# Editing a nanobody against a RadC-like JAB domain protein

This site on the RadC-like JAB domain-containing protein from Eubacteriales mixes exposed methionine, leucine and isoleucine side chains with acidic and basic ones. A binder has to cover the nonpolar surface while leaving the nearby charges paired or in water.

Target sequence: MQNEHELEVVNVRLVREPSLYSETPLNTPQAITELMADELSKYDREVMCVLNMKTNGQCINMNIASMGAINHTLISPREIFKSAILANASHVILLHNHRRKGMLTY

Starting nanobody: QVQLVESGGGLVQPRGSLRLSCAASGFTVSKALTSWYRQAPGKEREMVSTIMGSIAFPNYSDSVKGRFTISRDNAKNTVYLHMNSLKPEDTAVYYCNASRKGLDPWGQGTQVTVSS

A model of the two together, with the target as the first chain:
Amino acid sequence: MQNEHELEVVNVRLVREPSLYSETPLNTPQAITELMADELSKYDREVMCVLNMKTNGQCINMNIASMGAINHTLISPREIFKSAILANASHVILLHNHRRKGMLTY
Amino acid sequence: QVQLVESGGGLVQPRGSLRLSCAASGFTVSKALTSWYRQAPGKEREMVSTIMGSIAFPNYSDSVKGRFTISRDNAKNTVYLHMNSLKPEDTAVYYCNASRKGLDPWGQGTQVTVSS
């Protein structure tokens, strides 16, 4: 029997994965976007990356918001912005293979 | 010839563990985006986990985060899915797929059954 007298309590956190490595410095958003655009161009599956940005233009981290979709057309705003909210990003840069990249400020 | 062969499925008790293998031949797995999908009876095939080619970056669906780990052994040209804390809801046929320009092979699938 399900325990009707309990409410599950959770925390919400970003989970750290192994860092992206490059022999050239990744100290600008342009360097990061160029590396990822090159990587994403190798695949026929759609991949959406979110770069979470500080107000001063430095990158906080990267989240891959959509990967491996078989037939895709819709990218959920919820999935795009989960990591941005948790990272306290001021804005994001979106990278999407075979289409375009864009910047969304919220 | 380009081929993916899954193995490692089986019957396991709840909270148990399994390791699935996806052995690739005819192409280099580290140059493809390799994914695990699953399909339960009466449901659509859904993505479980994916690992990017040259940067080996993993990704997971929300339903398996914290319980499953994807990894790759380049010397064996094989991708693994380490499944821990298994639940009856994880019961499905698990498929391996590799995506690269001009290539989109699928494996035959391997059954995972988590007893209730």

Numbering is sequential along each chain and follows no antibody scheme. Nothing here is measured: structures are predicted, and each effect is judged from a computed interface score.

## Step 1: P58Y, N97R

P58Y with N97R is expected to hurt. In the starting binder, CDR2 Pro58 rests against target Glu17, and CDR3 Asn97 hydrogen-bonds to target Arg45. Arginine at 97 may repel Arg45, but the variant cannot be placed reliably, so its contacts are unknown.

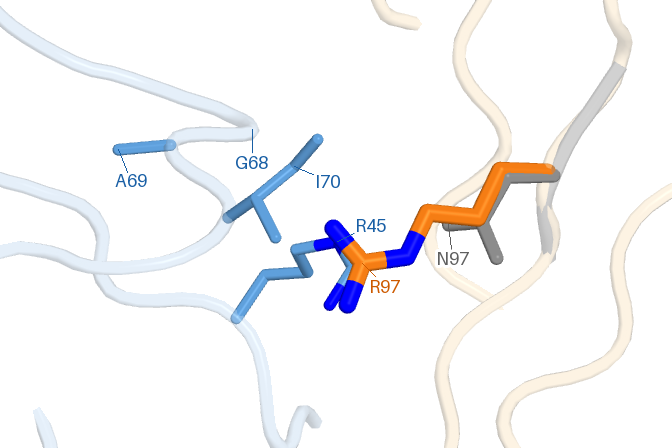
N97R overlaid on the earlier pose, with the old side chain gray, the new one orange, and target Arg45, Gly68 and Ile70 blue. Here and below, any dashes link polar atoms that lie close in one sampled model; only those that persist from model to model count as bonds in the text.

## Step 2: A32I, S35G, G53D, S54R

This set is far inferior by the score. CDR1 Ala32 and Ser35 only graze the target, whereas CDR2 Gly53 and Ser54 hydrogen-bond to target Tyr43 and Glu39, respectively. No dependable pose emerges, possibly because larger side chains distort that turn.

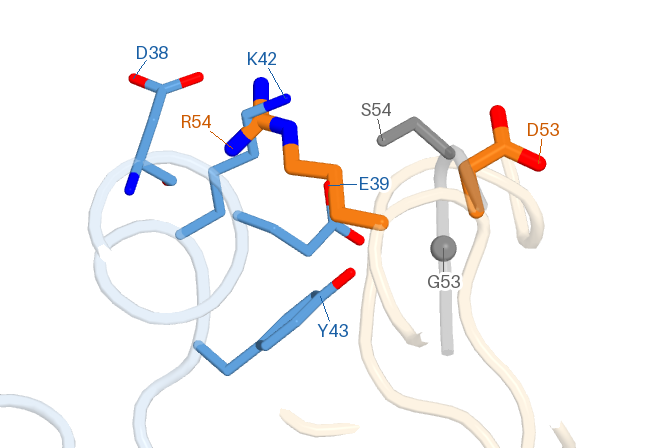
S54R and G53D on the earlier pose, beside target Glu39, Lys42 and Tyr43.

## Step 3: L33K, G102R

These edits are computed to be strongly unfavorable. CDR1 Leu33 lies against target Tyr43 and Met67, and the CDR3 Gly102 backbone hydrogen-bonds to target Asp44. The new arrangement is uncertain, but burying lysine's charge in leucine's place is a plausible cost.

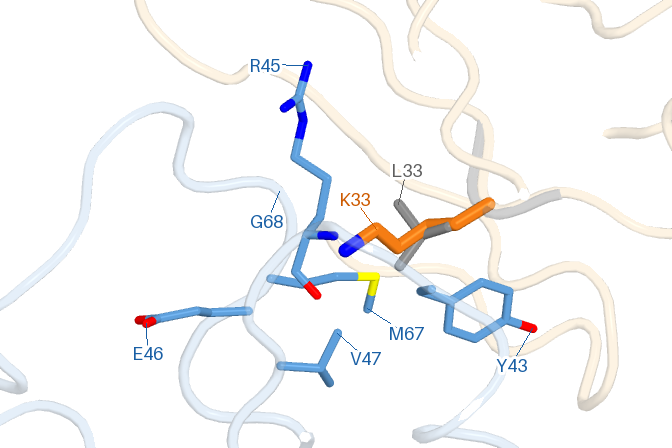
L33K on the earlier pose, among target Tyr43, Arg45 and Met67.

## Step 4: A32W, M52I, S99W, K101S

The combination is expected to hurt greatly. CDR2 Met52 nestles among target Met36, Leu40, Ile64 and Met67, while CDR3 Ser99 hydrogen-bonds to the backbone of target Asp44 and Arg45. Binder Ala32 and Lys101 are marginal contacts. Branched isoleucine or the bulky tryptophans may fit poorly, though no trustworthy pose shows it.

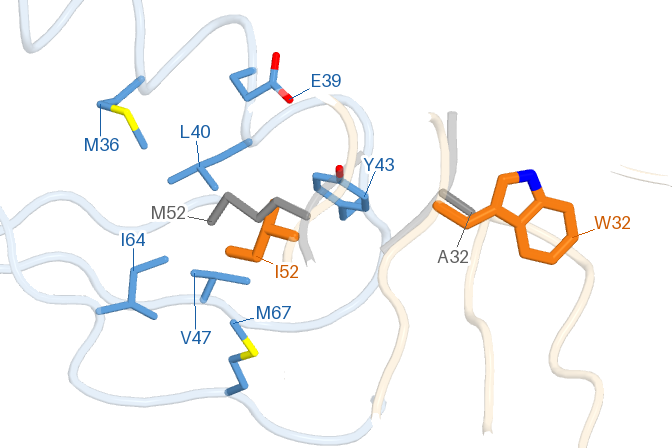
M52I and A32W with target Met36, Leu40, Tyr43 and Met67.

## Step 5: P58Y, N97D

By the score, this pair is far inferior. It differs from step 1 only at binder position 97, where aspartate fares worse than arginine despite the positive charge of target Arg45. With the variant's placement unresolved, the contacts do not explain this.

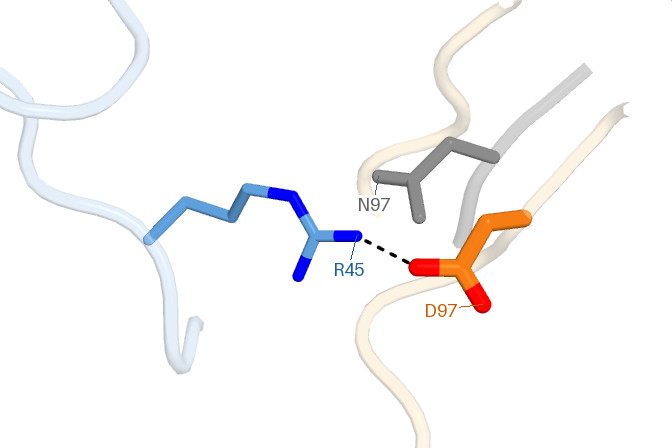
N97D beside target Arg45.

## Step 6: L33I, F57Q, P58D, D104S

The computed effect is strongly unfavorable. The edits remove the CDR2 Phe57 ring from target Glu17 and Ile64, and the CDR3 Asp104 salt bridge to target Arg45. They also reshape binder residue 33 and put an acid where Pro58 meets Glu17. Any of these could account for the lack of a settled pose.

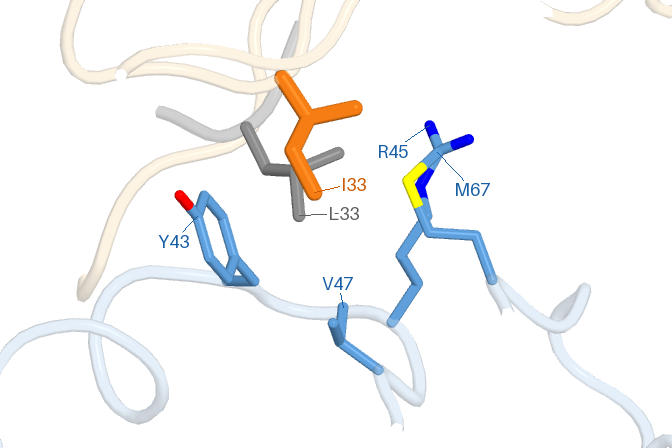
L33I with target Tyr43, Arg45, Val47 and Met67.

## Step 7: G53R, S54F

G53R with S54F is inferior by the score. Phenylalanine lacks the hydroxyl that binder Ser54 offers target Glu39, and arginine restricts the backbone where Gly53 bonds to target Tyr43. The new contacts are undetermined, but as in step 2, this turn seems to prefer small residues.

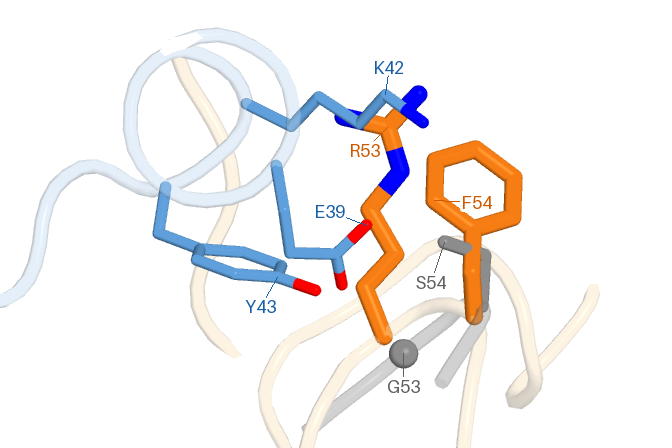
G53R and S54F on the earlier pose, near target Glu39, Lys42 and Tyr43.

## Step 8: S99I, L103W

These CDR3 edits are expected to hurt. Isoleucine cannot reproduce the side-chain hydrogen bonds from binder Ser99 to the target backbone, and tryptophan adds bulk where Leu103 merely brushes target Asp44. Without a reliable pose, crowding and lost bonds both remain possible.

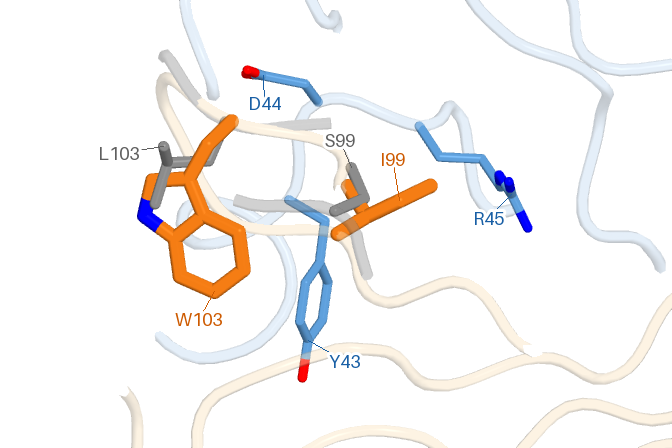
S99I and L103W with target Tyr43, Asp44 and Arg45.

## Step 9: M52I, N97D

Pairing these edits is computed to be unfavorable. Binder Met52 and Asn97 contact the target's nonpolar patch and Arg45, respectively, and their replacements cannot be located confidently. Flexible methionine may follow the patch better than isoleucine, but neither edit is tested alone.

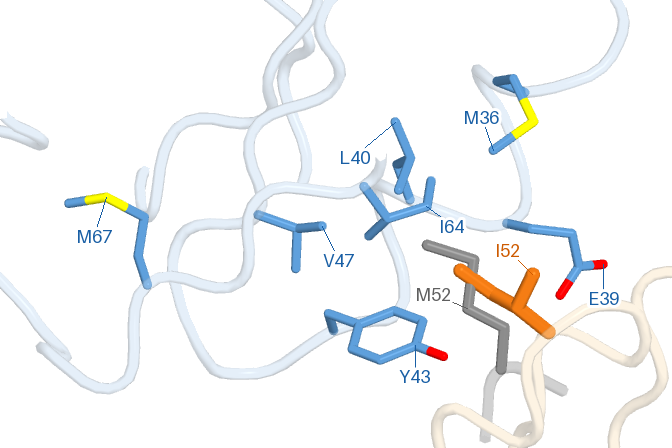
M52I among target Met36, Leu40, Ile64 and Met67.

## Step 10: G102A, D104G

This variant is far inferior by the score. Alanine constrains the binder backbone that bonds to target Asp44, and glycine at 104 deletes the charge paired with target Arg45. The pose becomes doubtful, perhaps because CDR3 loses an anchor.

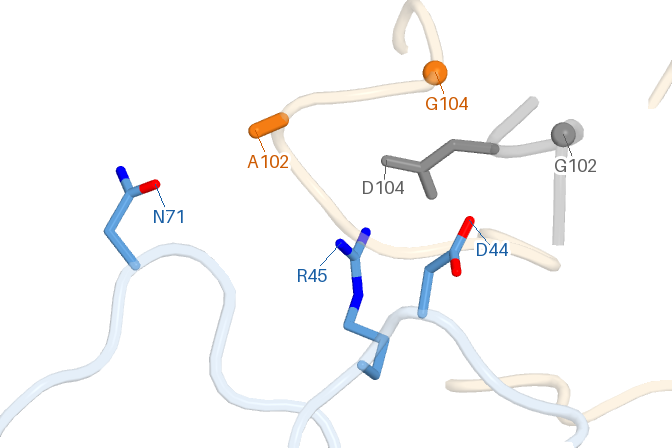
G102A and D104G on the earlier pose, near target Asp44, Arg45 and Asn71.

## Step 11: S35A, S99V, R100Y, D104E

Together these are expected to hurt. Binder Ser35 and Arg100 have little target contact, while Ser99 and Asp104 both engage target Arg45. Valine drops a hydroxyl and glutamate holds the charge farther out, so geometry may matter, although the new interface is unresolved.

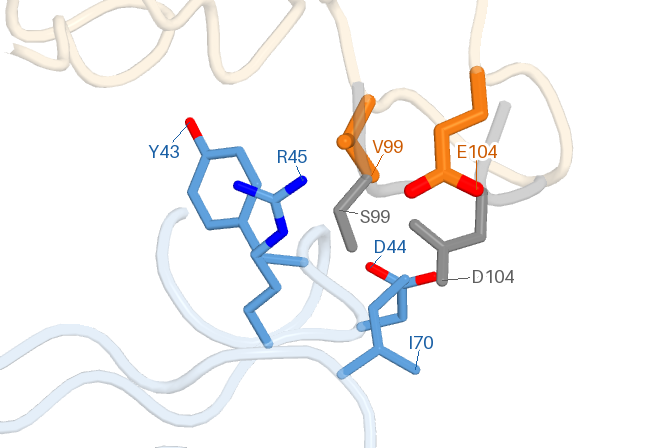
S99V and D104E with target Asp44, Arg45 and Ile70.

## Step 12: L33S, G102A, L103F, D104L

The set is computed to be highly unfavorable. Serine offers target Tyr43 and Met67 less nonpolar surface than binder Leu33 does. CDR3 meanwhile turns greasier beside target Asp44 and Arg45 and gives up its salt bridge. Either mismatch could explain why no clear pose forms.

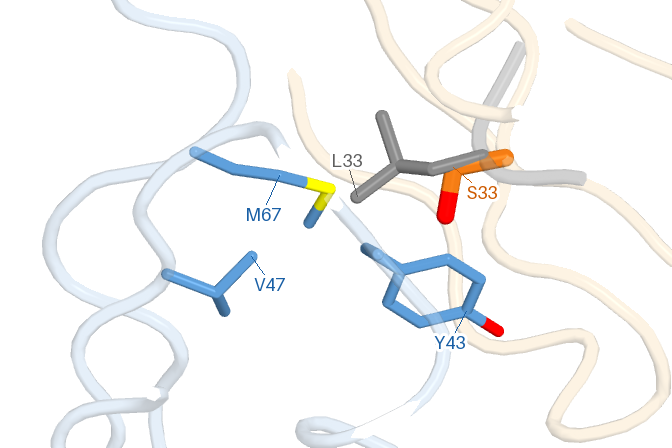
L33S on the earlier pose, beside target Tyr43, Val47 and Met67.

## Step 13: F57Y, P58I, L103G, D104S

The result is inferior by the score, and the starting sequence remains the best design so far. Binder Phe57 and Pro58 both touch target Glu17, and Leu103 skims target Asp44. Losing the binder's Asp104 salt bridge is again a suspect, but the uncertain pose cannot confirm it.

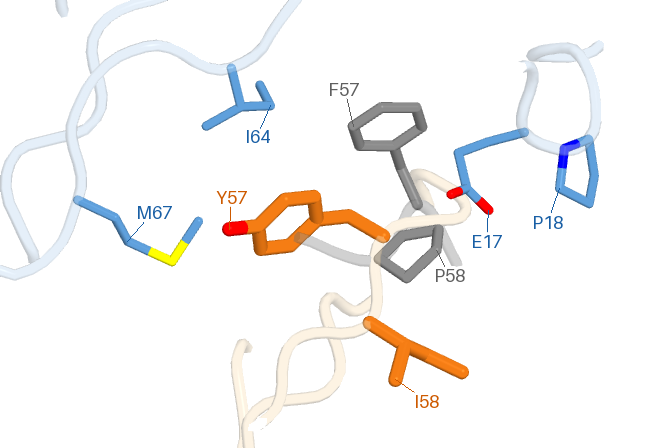
F57Y and P58I with target Glu17, Pro18 and Ile64.

## Step 14: I55Y, F57I, G102S, L103M

This combination is far superior by the score, and all its edits are carried forward. In CDR2, Ile55 touches target Leu20 and Met36; its replacement Tyr55 keeps Leu20 and reaches Leu35 and Glu39. Binder Ile57 retains target Ile64 and trades Glu17 for Met36, a better chemical match for a hydrocarbon side chain.

In CDR3, Ser102 loses glycine's backbone bond to target Asp44, Met103 has no consistent partner, and Ser99 loses its bonds to the target backbone. Improved CDR2 packing plausibly outweighs these losses, though no edit is isolated.

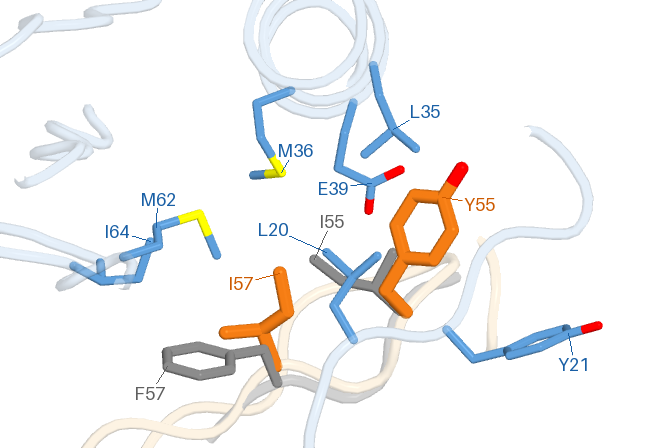
I55Y and F57I with target Leu20, Leu35, Met36, Glu39 and Ile64.

## Step 15: G53K, P58M, S99T, D104P

Relative to the step 14 design, these edits are expected to hurt badly. Binder Pro58 and Ser99 lean on target Glu17 and Arg45, respectively. The likelier costs are lysine replacing the glycine bonded to target Tyr43, and proline removing the Arg45 salt bridge. The variant has no credible placement.

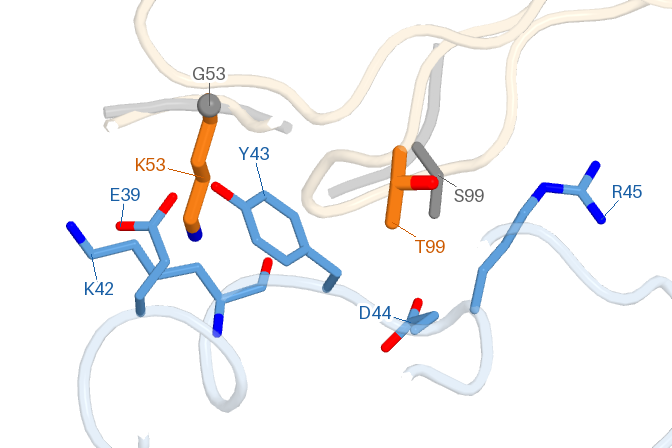
S99T and G53K on the earlier pose, near target Tyr43, Asp44 and Arg45.

## Step 16: L33I, G53Y, S54N, D104E

The computed outcome is strongly unfavorable. Binder Ser54 now hydrogen-bonds to target Lys42 as well as Glu39, and enlarging it and Gly53 may disrupt the turn. The conservative edits at 33 and 104 could also disturb contacts with target Tyr43, Met67 and Arg45. No firm pose separates these possibilities.

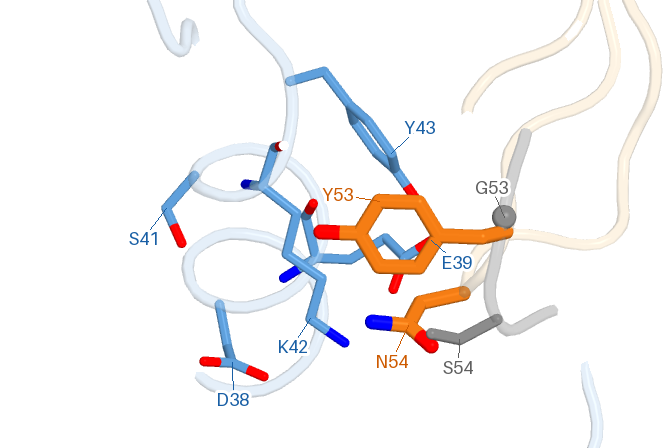
G53Y and S54N on the earlier pose, beside target Glu39, Lys42 and Tyr43.

## Step 17: P58I, N59F

This CDR2 pair is expected to help and joins the best design so far. Binder Ile58 contacts target Pro18 where proline meets Glu17. Binder Phe59 keeps asparagine's contact with target Met67 and adds Ile64, which suggests fuller coverage of the nonpolar patch.

Elsewhere, binder Leu33 gains contact with target Arg45. Binder Met52 leaves target Val47, and hydrogen bonds from binder Tyr37 to target Gly68 and from the binder's Ser54 backbone to target Glu39 disappear. P58I also appears in the unfavorable step 13, so a group's outcome need not apply to each member.

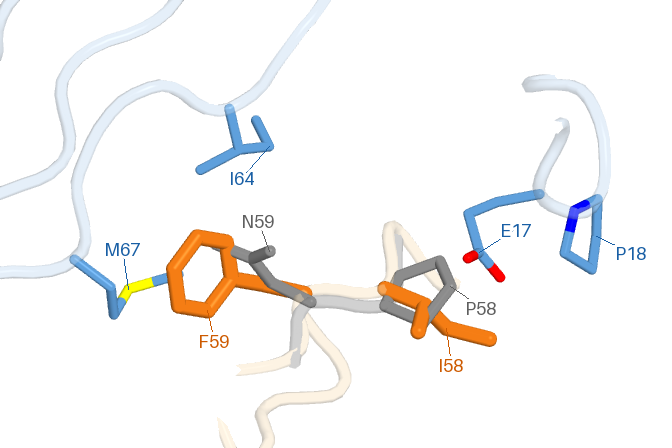
N59F and P58I with target Glu17, Pro18, Ile64 and Met67.

## Step 18: M52V, F59L

Against the step 17 design, this pair is far inferior by the score. Binder Met52 now sits on target Leu40 and Tyr43, and Phe59 on Ile64 and Met67. Both replacements are nonpolar but smaller, and the pose becomes unreliable, suggesting that reach and shape matter alongside hydrophobicity.

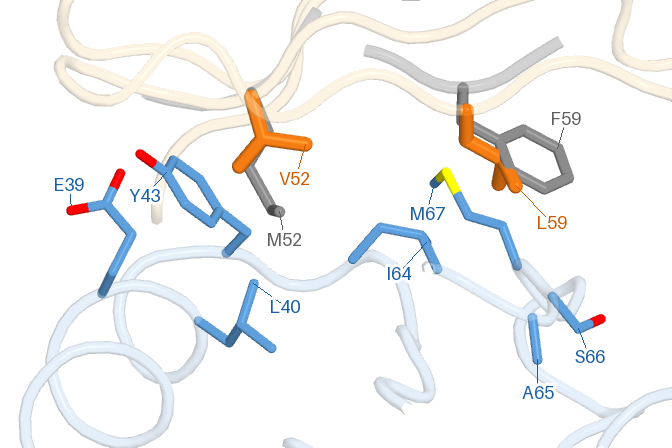
F59L and M52V with target Leu40, Tyr43, Ile64 and Met67.

## What this target wants

The overall best is the step 17 design, carrying I55Y, F57I, P58I, N59F, G102S and L103M. It is far superior to the start by the score, with moderate confidence in its predicted interface.

Final nanobody: QVQLVESGGGLVQPRGSLRLSCAASGFTVSKALTSWYRQAPGKEREMVSTIMGSYAIIFYSDSVKGRFTISRDNAKNTVYLHMNSLKPEDTAVYYCNASRKSMDPWGQGTQVTVSS

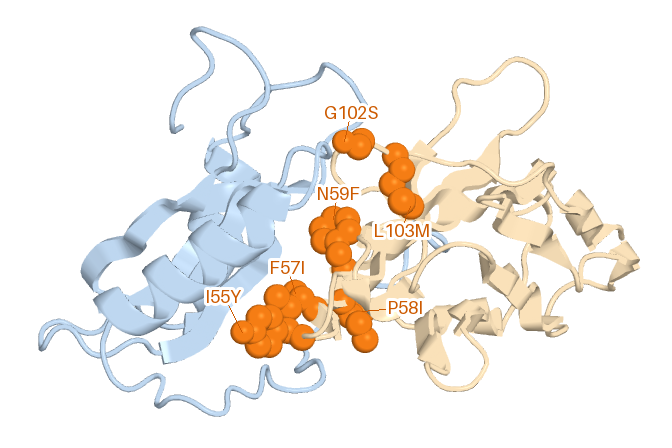
The final complex, with the target pale blue, the binder pale orange, and side chains that differ from the start as orange spheres.

The predictions favor a broad nonpolar CDR2 face. Binder Met52 reaches target Leu40 and Tyr43, aromatic Tyr55 covers Leu20 and Leu35, and aliphatic Ile57 fits among Leu20, Met36, Met62 and Ile64. Binder Ile58 and Phe59 extend this face over target Pro18, Ile64 and Met67.

They also favor polar partners around target Arg45: an aspartate at binder position 104, and hydrogen bonds from Ser35, Tyr37 and Asn97, with Leu33 packed alongside. The changes to avoid are enlarging binder Gly53 and Ser54, shortening Met52 or Phe59, charging position 97, and replacing Leu33 or Asp104. Each preference is inferred from edits made in groups.